Q: The target is a DUF4224 domain-containing protein from Acidobacteriota.

Target sequence: MPSELTEKKWAVLSERGCEARNLTHEDARYLVHKLGGEGRHGLCIVRNEVAERLTGPVVPADAPSVAAR

Starting minibinder: SRRALRAVLQFMRILLRAIDAGLDEIILTAPADDDFLEEFRRYFGPFEEAISRRYDVLVEYEAEGPDSGRIRVTLRRRN

The predicted pose of the binder on its target:
């Protein structure tokens, strides 16, 4: 996965679902490190389309989270 | 460890769900310390043959420090 690593094609998943999308791979790695330090688990980096297919809309910790939205 | 097992099970769940969704190319990257790698070998191995029937499988490990690194699994559909 050569040149696409610098494009904003990456998403971070955790045990909660999709934490963020549209990141460079570098930014995704930073977020994984940050979330790991905060106690998130099951962290991984996938392409945006994988995250969309598997987890639906983004509901990260710093975004409003409303169960009944 | 229990944390490593949980991480591996989540990693495998995402991988298997992406395969089931029929995606042509799946690239999954996660932090991988020694505990993760031990559990990964245990859980990925039984699925590897079945996955390889449909996908070219590439597993890469990149060390980031003395006791840390990243694993990347790349699946490219054979058919």
């Amino acid at each position: 996965m050569p040149s696409e690593l610098t494009e904003k094609k990456w998403a971070v998943l955790s045990e909660r679902g999709c934490e963020a999308r549209n990141l460079t791979h570098e930014d995704a790695r930073y977020l994984v490190h940050k979330l790991g330090g905060e106690g998130r688990h099951g962290l991984c980096i996938v392409r945006n389309e994988v995250a969309e297919r598997l987890t639906g809309p983004v509901v990260p910790a710093d975004a409003p989270s409303v169960a009944a939205r | 460890s229990r944390r490593a097992l949980r991480a591996v099970l989540q990693f495998m769940r995402i991988l298997l769900r992406a395969i089931d969704a029929g995606l042509d190319e799946i690239i999954l990257t996660a932090p991988a310390d020694d505990d993760f790698l031990e559990e990964f070998r245990r859980y990925f191995g039984p699925f590897e043959e079945a996955i390889s029937r449909r996908y070219d499988v590439l597993v890469e490990y990149e060390a980031e420090g003395p006791d840390s690194g990243r694993i990347r699994v790349t699946l490219r559909r054979r058919n």

All structures and binding effects here are computed predictions, untested by experiment.

What does changing the binder's leucine 28 to valine do?

A: Predicted binding is stronger, making this mutant the running best. Both side chains pack from the first strand against the target's Cys44 and Val46. With the contacts unchanged, the gain may reflect valine's compactness and preference for strands.

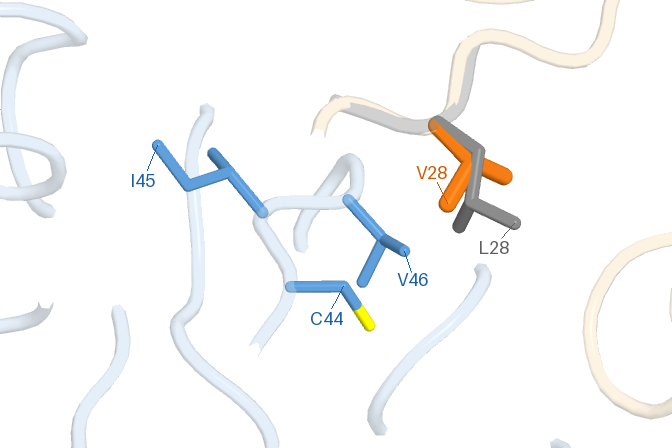
Leucine 28 to valine beside target Cys44 and Val46, with the old side chain gray, the new one orange and target residues blue. Only one of the repeated predictions is pictured each time, with dashes for its possible hydrogen bonds; only those that persist from model to model count as bonds in the text.

Q: What about isoleucine 14 to phenylalanine?

A: Predicted binding is much weaker. Ile14, in the first helix, rests against the target's Leu13 and Leu54. The mutant has no reliable placement, perhaps because a rigid ring overfills that hydrophobic space.

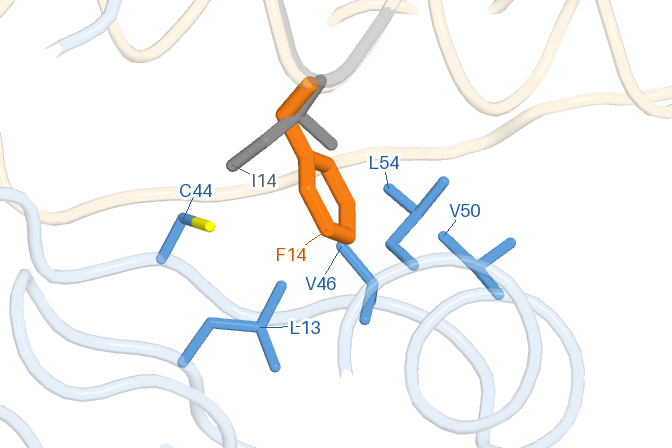
Isoleucine 14 to phenylalanine, overlaid on the earlier pose, near target Leu13 and Leu54.

Q: And alanine 18 to methionine, a turn along that helix?

A: This gives far weaker predicted binding. Ala18 only grazes the target's Leu54, and with methionine the docking becomes uncertain. There may be little room for a long side chain.

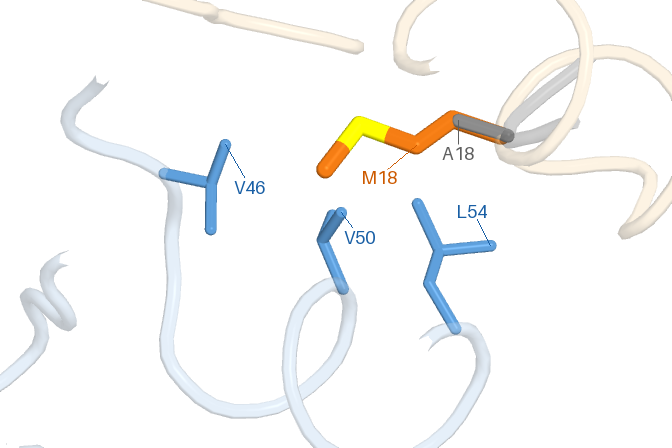
Alanine 18 to methionine, overlaid on the earlier pose, near target Val50 and Leu54.

Q: How does isoleucine 14 to methionine fare with arginine 17 to leucine?

A: Predicted binding is much weaker, with no dependable pose. Both original residues lie against the target's Leu54, so the pair may disturb that shared patch. Either edit could be responsible.

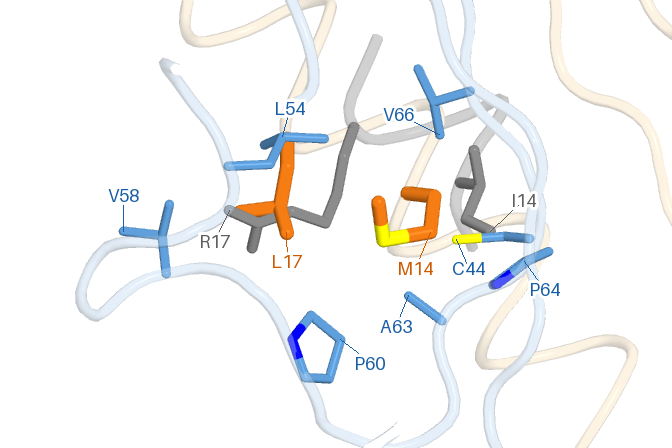
Isoleucine 14 to methionine and arginine 17 to leucine, with target Cys44 and Leu54.

Q: What happens with leucine 23 to glutamate?

A: Binding is predicted to be far weaker. Leu23, in a loop, packs against the target's Arg53. Glutamate could in principle pair with arginine, but no convincing complex emerges, suggesting that nonpolar contact matters more here.

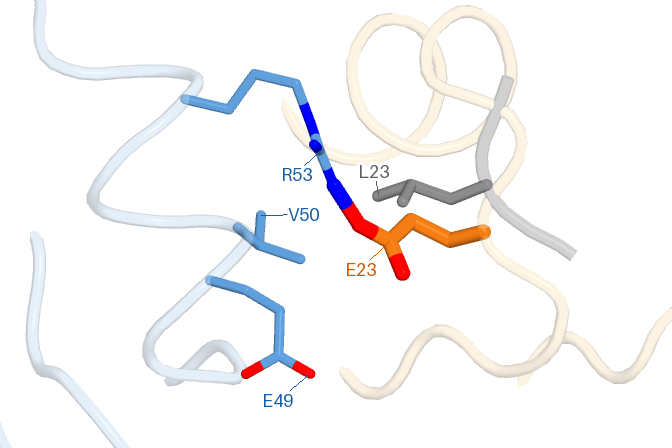
Leucine 23 to glutamate near target Val50 and Arg53.

Q: And proline 31 to glycine?

A: Predicted binding becomes much weaker. Pro31, on the first strand, touches the target's Val32 and Leu43. Glycine merely brushes Leu43, and the binder's Ala30 loses contact with target Cys44. Less packing and a floppier backbone probably both contribute.

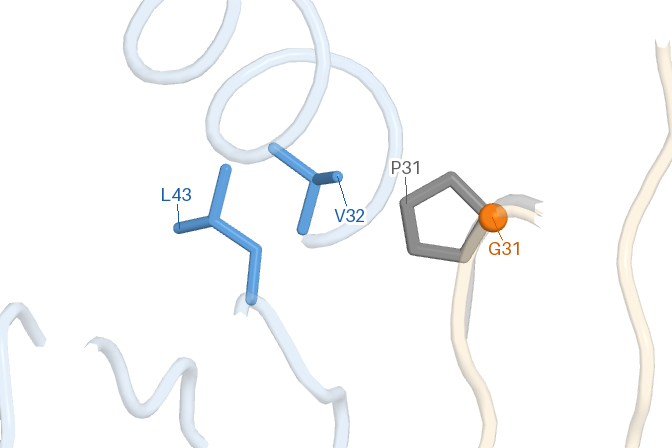
Proline 31 to glycine beside target Val32 and Leu43.

Q: What does threonine 29 to arginine do?

A: It makes predicted binding far weaker. Thr29 packs against the target's His25 and hydrogen-bonds, backbone to backbone, with its Ile45. The mutant's position is uncertain. Repulsion from the target's own Arg29, on the same helix as His25, is one possible cause.

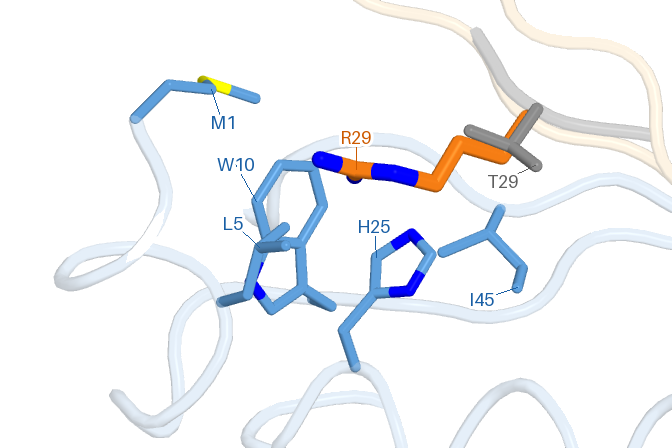
Threonine 29 to arginine, overlaid on the earlier pose, near target His25 and Ile45.

Q: What about leucine 9 to methionine with valine 28 back to leucine?

A: Predicted binding is weaker. Neither residue at helical position 9 touches the target consistently, while Leu28 keeps target Cys44 but loses Val46. This agrees with the earlier preference for valine, though methionine may contribute.

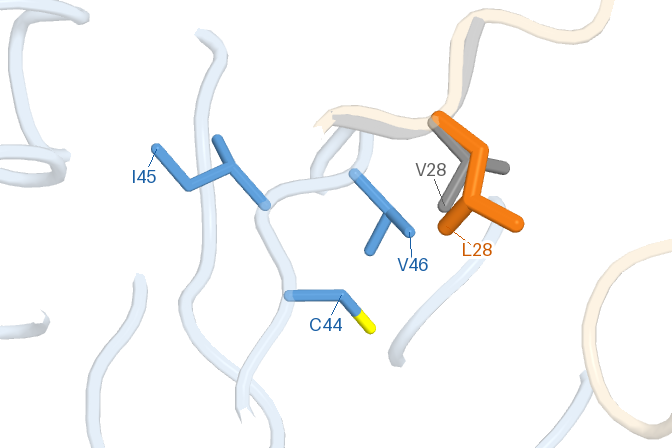
Valine 28 to leucine beside target Cys44 and Val46.

Q: And arginine 17 to valine with leucine 23 to lysine?

A: The pair has much weaker predicted binding and no trustworthy pose. The original residues cover the target's Leu54 and Arg53, respectively. Valine is short and suits helices poorly, while lysine could repel Arg53, but their effects cannot be separated.

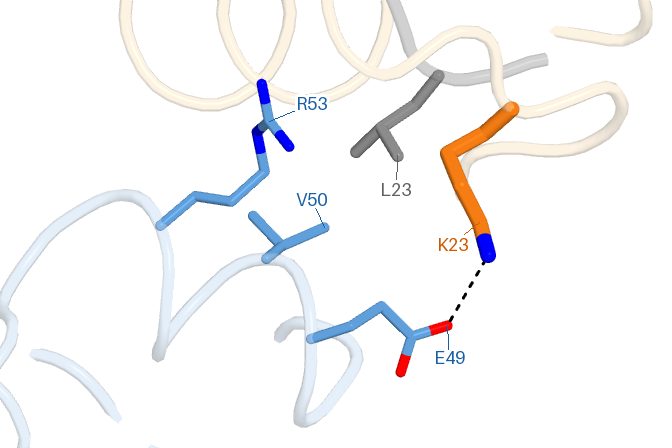
Leucine 23 to lysine near target Val50 and Arg53.

Q: How about glutamine 10 to arginine with proline 31 to tryptophan?

A: Far weaker binding is predicted. Gln10, in the first helix, sits against the target's Gly42, and Pro31 against its Val32 and Leu43. Either larger replacement might crowd the interface, but the docking is too uncertain to tell.

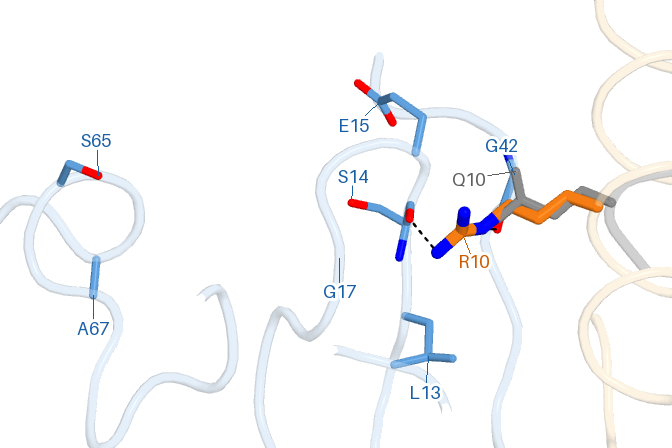
Glutamine 10 to arginine near target Ser14, Glu15 and Gly42.

Q: What follows from leucine 9 to glutamine with arginine 70 to valine?

A: Predicted binding is about the same, so neither edit is kept. Position 9 still has no regular target contact. On the third strand, Val70 keeps the packing against target Arg29 without the clash of positive charges, and the binder's Glu62 and Glu64 form salt bridges to that arginine. However, binder Arg72 now approaches it and Ala30 loses target Cys44, possibly cancelling the benefit.

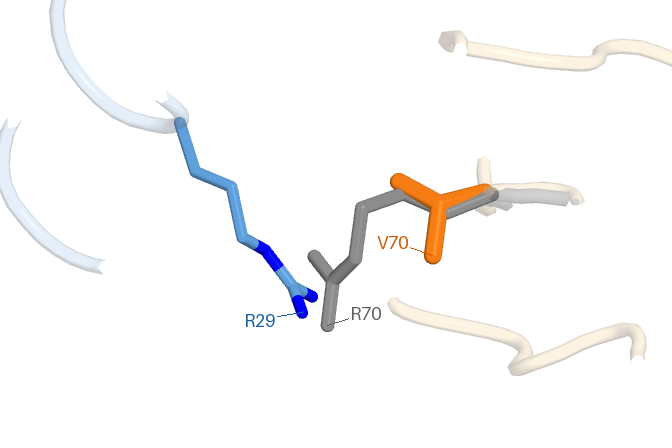
Arginine 70 to valine beside target Arg29.

Q: And arginine 17 to phenylalanine?

A: Predicted binding hardly changes, and Arg17 stays. The ring packs against the target's Arg53 as well as Leu54. Binder Gln10 gains a hydrogen bond to the target's Ser14 backbone, and Phe11 takes up contact with target Cys44 as Ala30 loses it. Position 17 apparently does not require a charge.

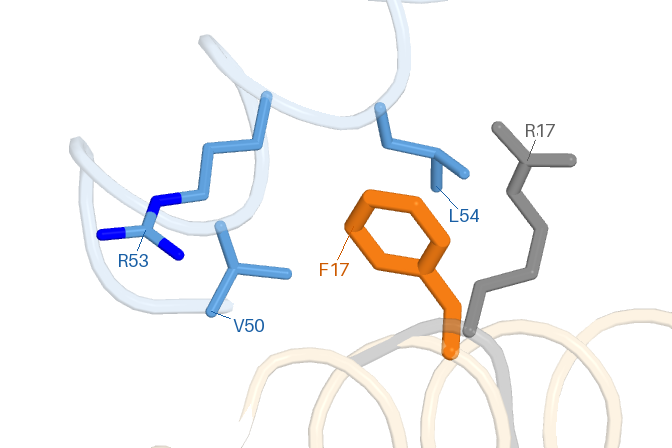
Arginine 17 to phenylalanine beside target Arg53 and Leu54.

Q: What about threonine 29 to glutamate?

A: Predicted binding is stronger, and this becomes the running best. Glu29 preserves the backbone pairing with target Ile45 and the packing on His25, and adds a hydrogen bond to that histidine. Binder Gln10 also bonds to the target's Ser14 backbone, while Ala30 leaves target Cys44. A negative charge plausibly suits the neighborhood of target Arg29.

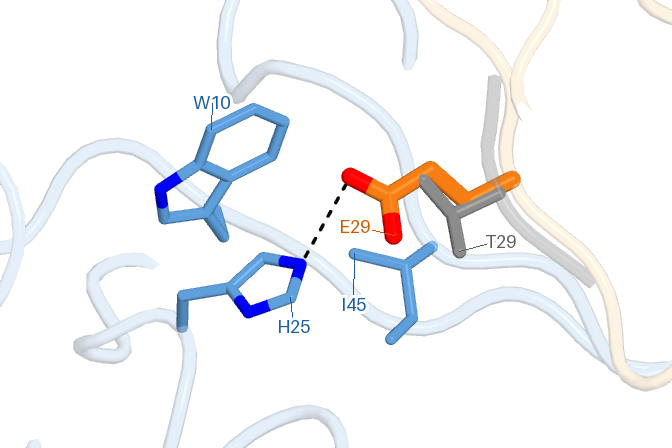
Threonine 29 to glutamate beside target His25 and Ile45.

Q: How does glutamate 29 to lysine fare with arginine 72 to methionine?

A: Predicted binding is much weaker. Lys29 retains the bonds to target His25 and Ile45 and even reaches Trp10. Met72, on the third strand, loses arginine's faint contact with those tryptophan and histidine residues, and binder Gln10 loses a hydrogen bond to the target's Gly42 backbone. These shifts hardly explain so large a drop. Positive charge at 29 is a suspect, given the arginine mutant, but is not isolated here.

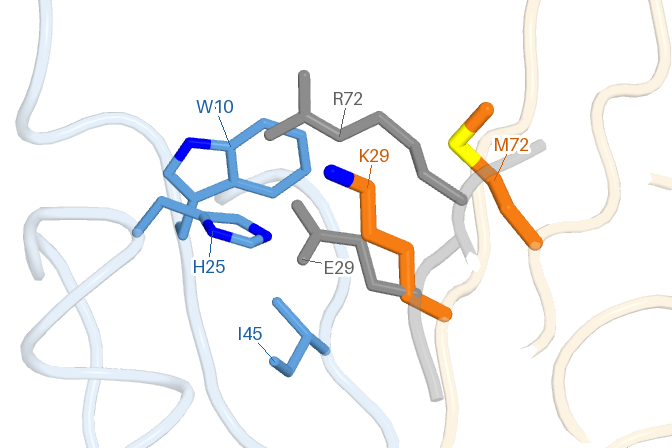
Glutamate 29 to lysine and arginine 72 to methionine, near target Trp10, His25 and Ile45.

Q: And proline 31 to leucine with arginine 70 to tryptophan?

A: Stronger predicted binding makes this the running best. Leu31 packs against the target's His33, where proline touched Val32. Trp70 removes a positive charge beside target Arg29 and spreads across Arg29, Val32, His33 and Ile45. Binder Arg6 gains a salt bridge to target Glu15, though Ile14 and Glu29 lose packing on target Leu54 and His25, respectively. The ring's broad coverage is a plausible reason, but the credit belongs to the pair.

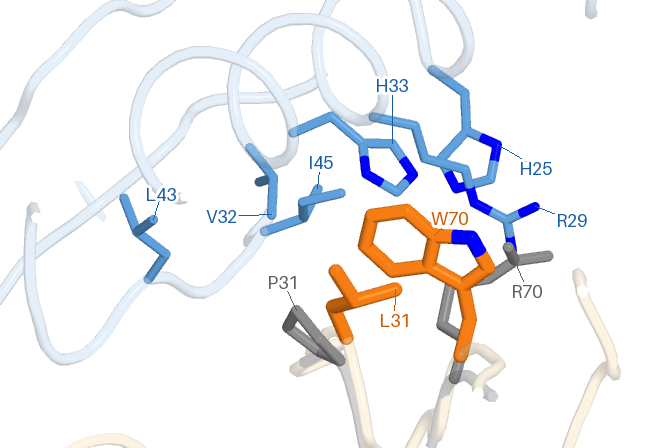
Arginine 70 to tryptophan and proline 31 to leucine, near target Arg29, Val32, His33 and Ile45.

Q: What about alanine 21 to glutamate with valine 28 to lysine?

A: Binding is predicted to be far weaker, with no settled pose. Ala21, in the first helix, hydrogen-bonds through its backbone to target Arg53, while Val28 packs against target Cys44 and Val46. Burying lysine there is probably costly, although glutamate may share the blame.

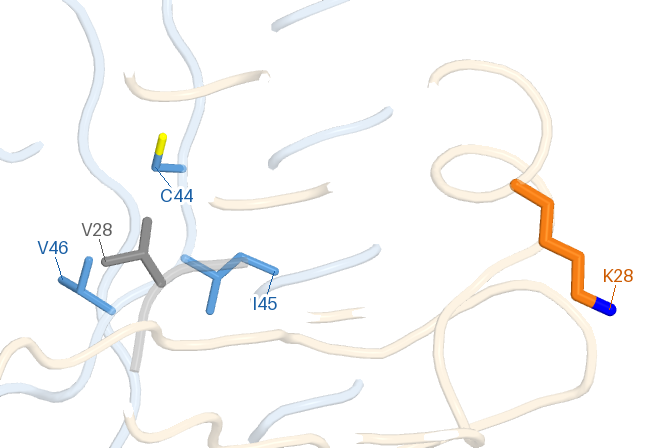
Valine 28 to lysine, overlaid on the earlier pose, near target Cys44 and Val46.

Q: And arginine 6 to serine with alanine 21 to phenylalanine?

A: Predicted binding is essentially unchanged, so the running best stands. Ser6 gives up the salt bridge to target Glu15 and the packing on His41. Phe21 keeps the backbone bond and adds packing on target Arg53 and Leu54. Gains at one end of the helix may offset losses at the other.

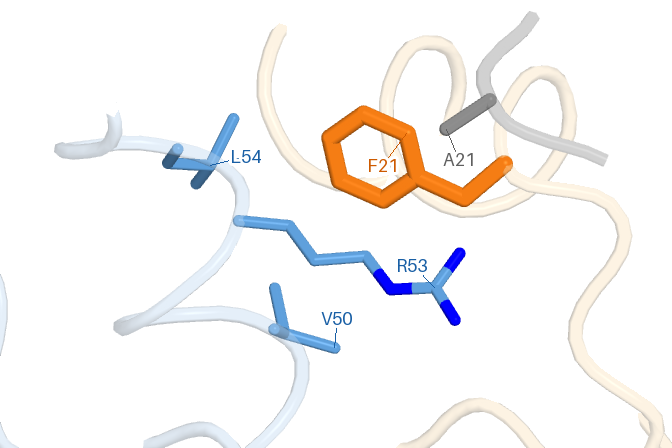
Alanine 21 to phenylalanine beside target Arg53 and Leu54.

Q: Which design comes out best overall?

A: The one carrying leucine 28 to valine, threonine 29 to glutamate, proline 31 to leucine and arginine 70 to tryptophan. Its predicted binding is much stronger than the starting design's, and its interface is modeled with confidence.

Final sequence: SRRALRAVLQFMRILLRAIDAGLDEIIVEALADDDFLEEFRRYFGPFEEAISRRYDVLVEYEAEGPDSGWIRVTLRRRN

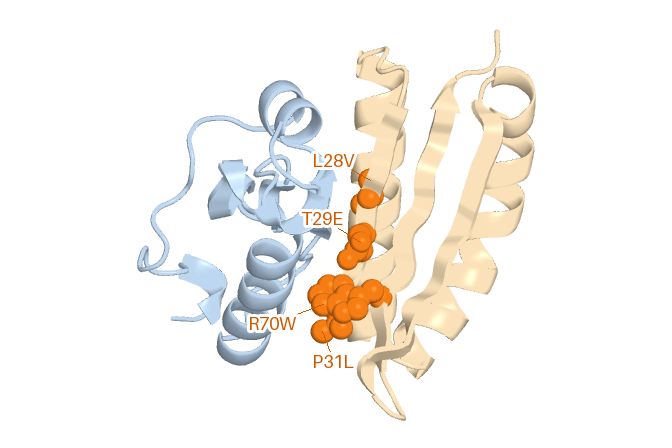
The final complex, with the target pale blue, the binder pale orange and the changed side chains as orange spheres.

Q: What does this target want from a binder?

A: The predictions favor a strand that pairs with the target's Ile45 backbone, with compact valine at binder position 28 against target Cys44 and Val46. Position 29 favors glutamate, which in the final model hydrogen-bonds to target His25 and, like binder Glu62, forms a salt bridge with target Arg29. Leu31 and Trp70 together cover the target's helix around His33. Along the same strand as Val28, Ile27 packs on target Trp10 and Glu25 pairs with target Arg47.

On the binder's helix and following loop, the predictions favor keeping Ile14 against target Leu13, a small Ala18, arginine or phenylalanine at 17 against target Leu54, and hydrophobic Leu23 against target Val50 and Arg53. Arg6 and Gln10 supply polar contacts around target Ser14, Glu15 and Gly42.

They disfavor extra bulk at 14 or 18, glutamate at 23, arginine at 29 and glycine at 31. Lysine at 23, 28 or 29 also looks unfavorable, though each appears only alongside another edit.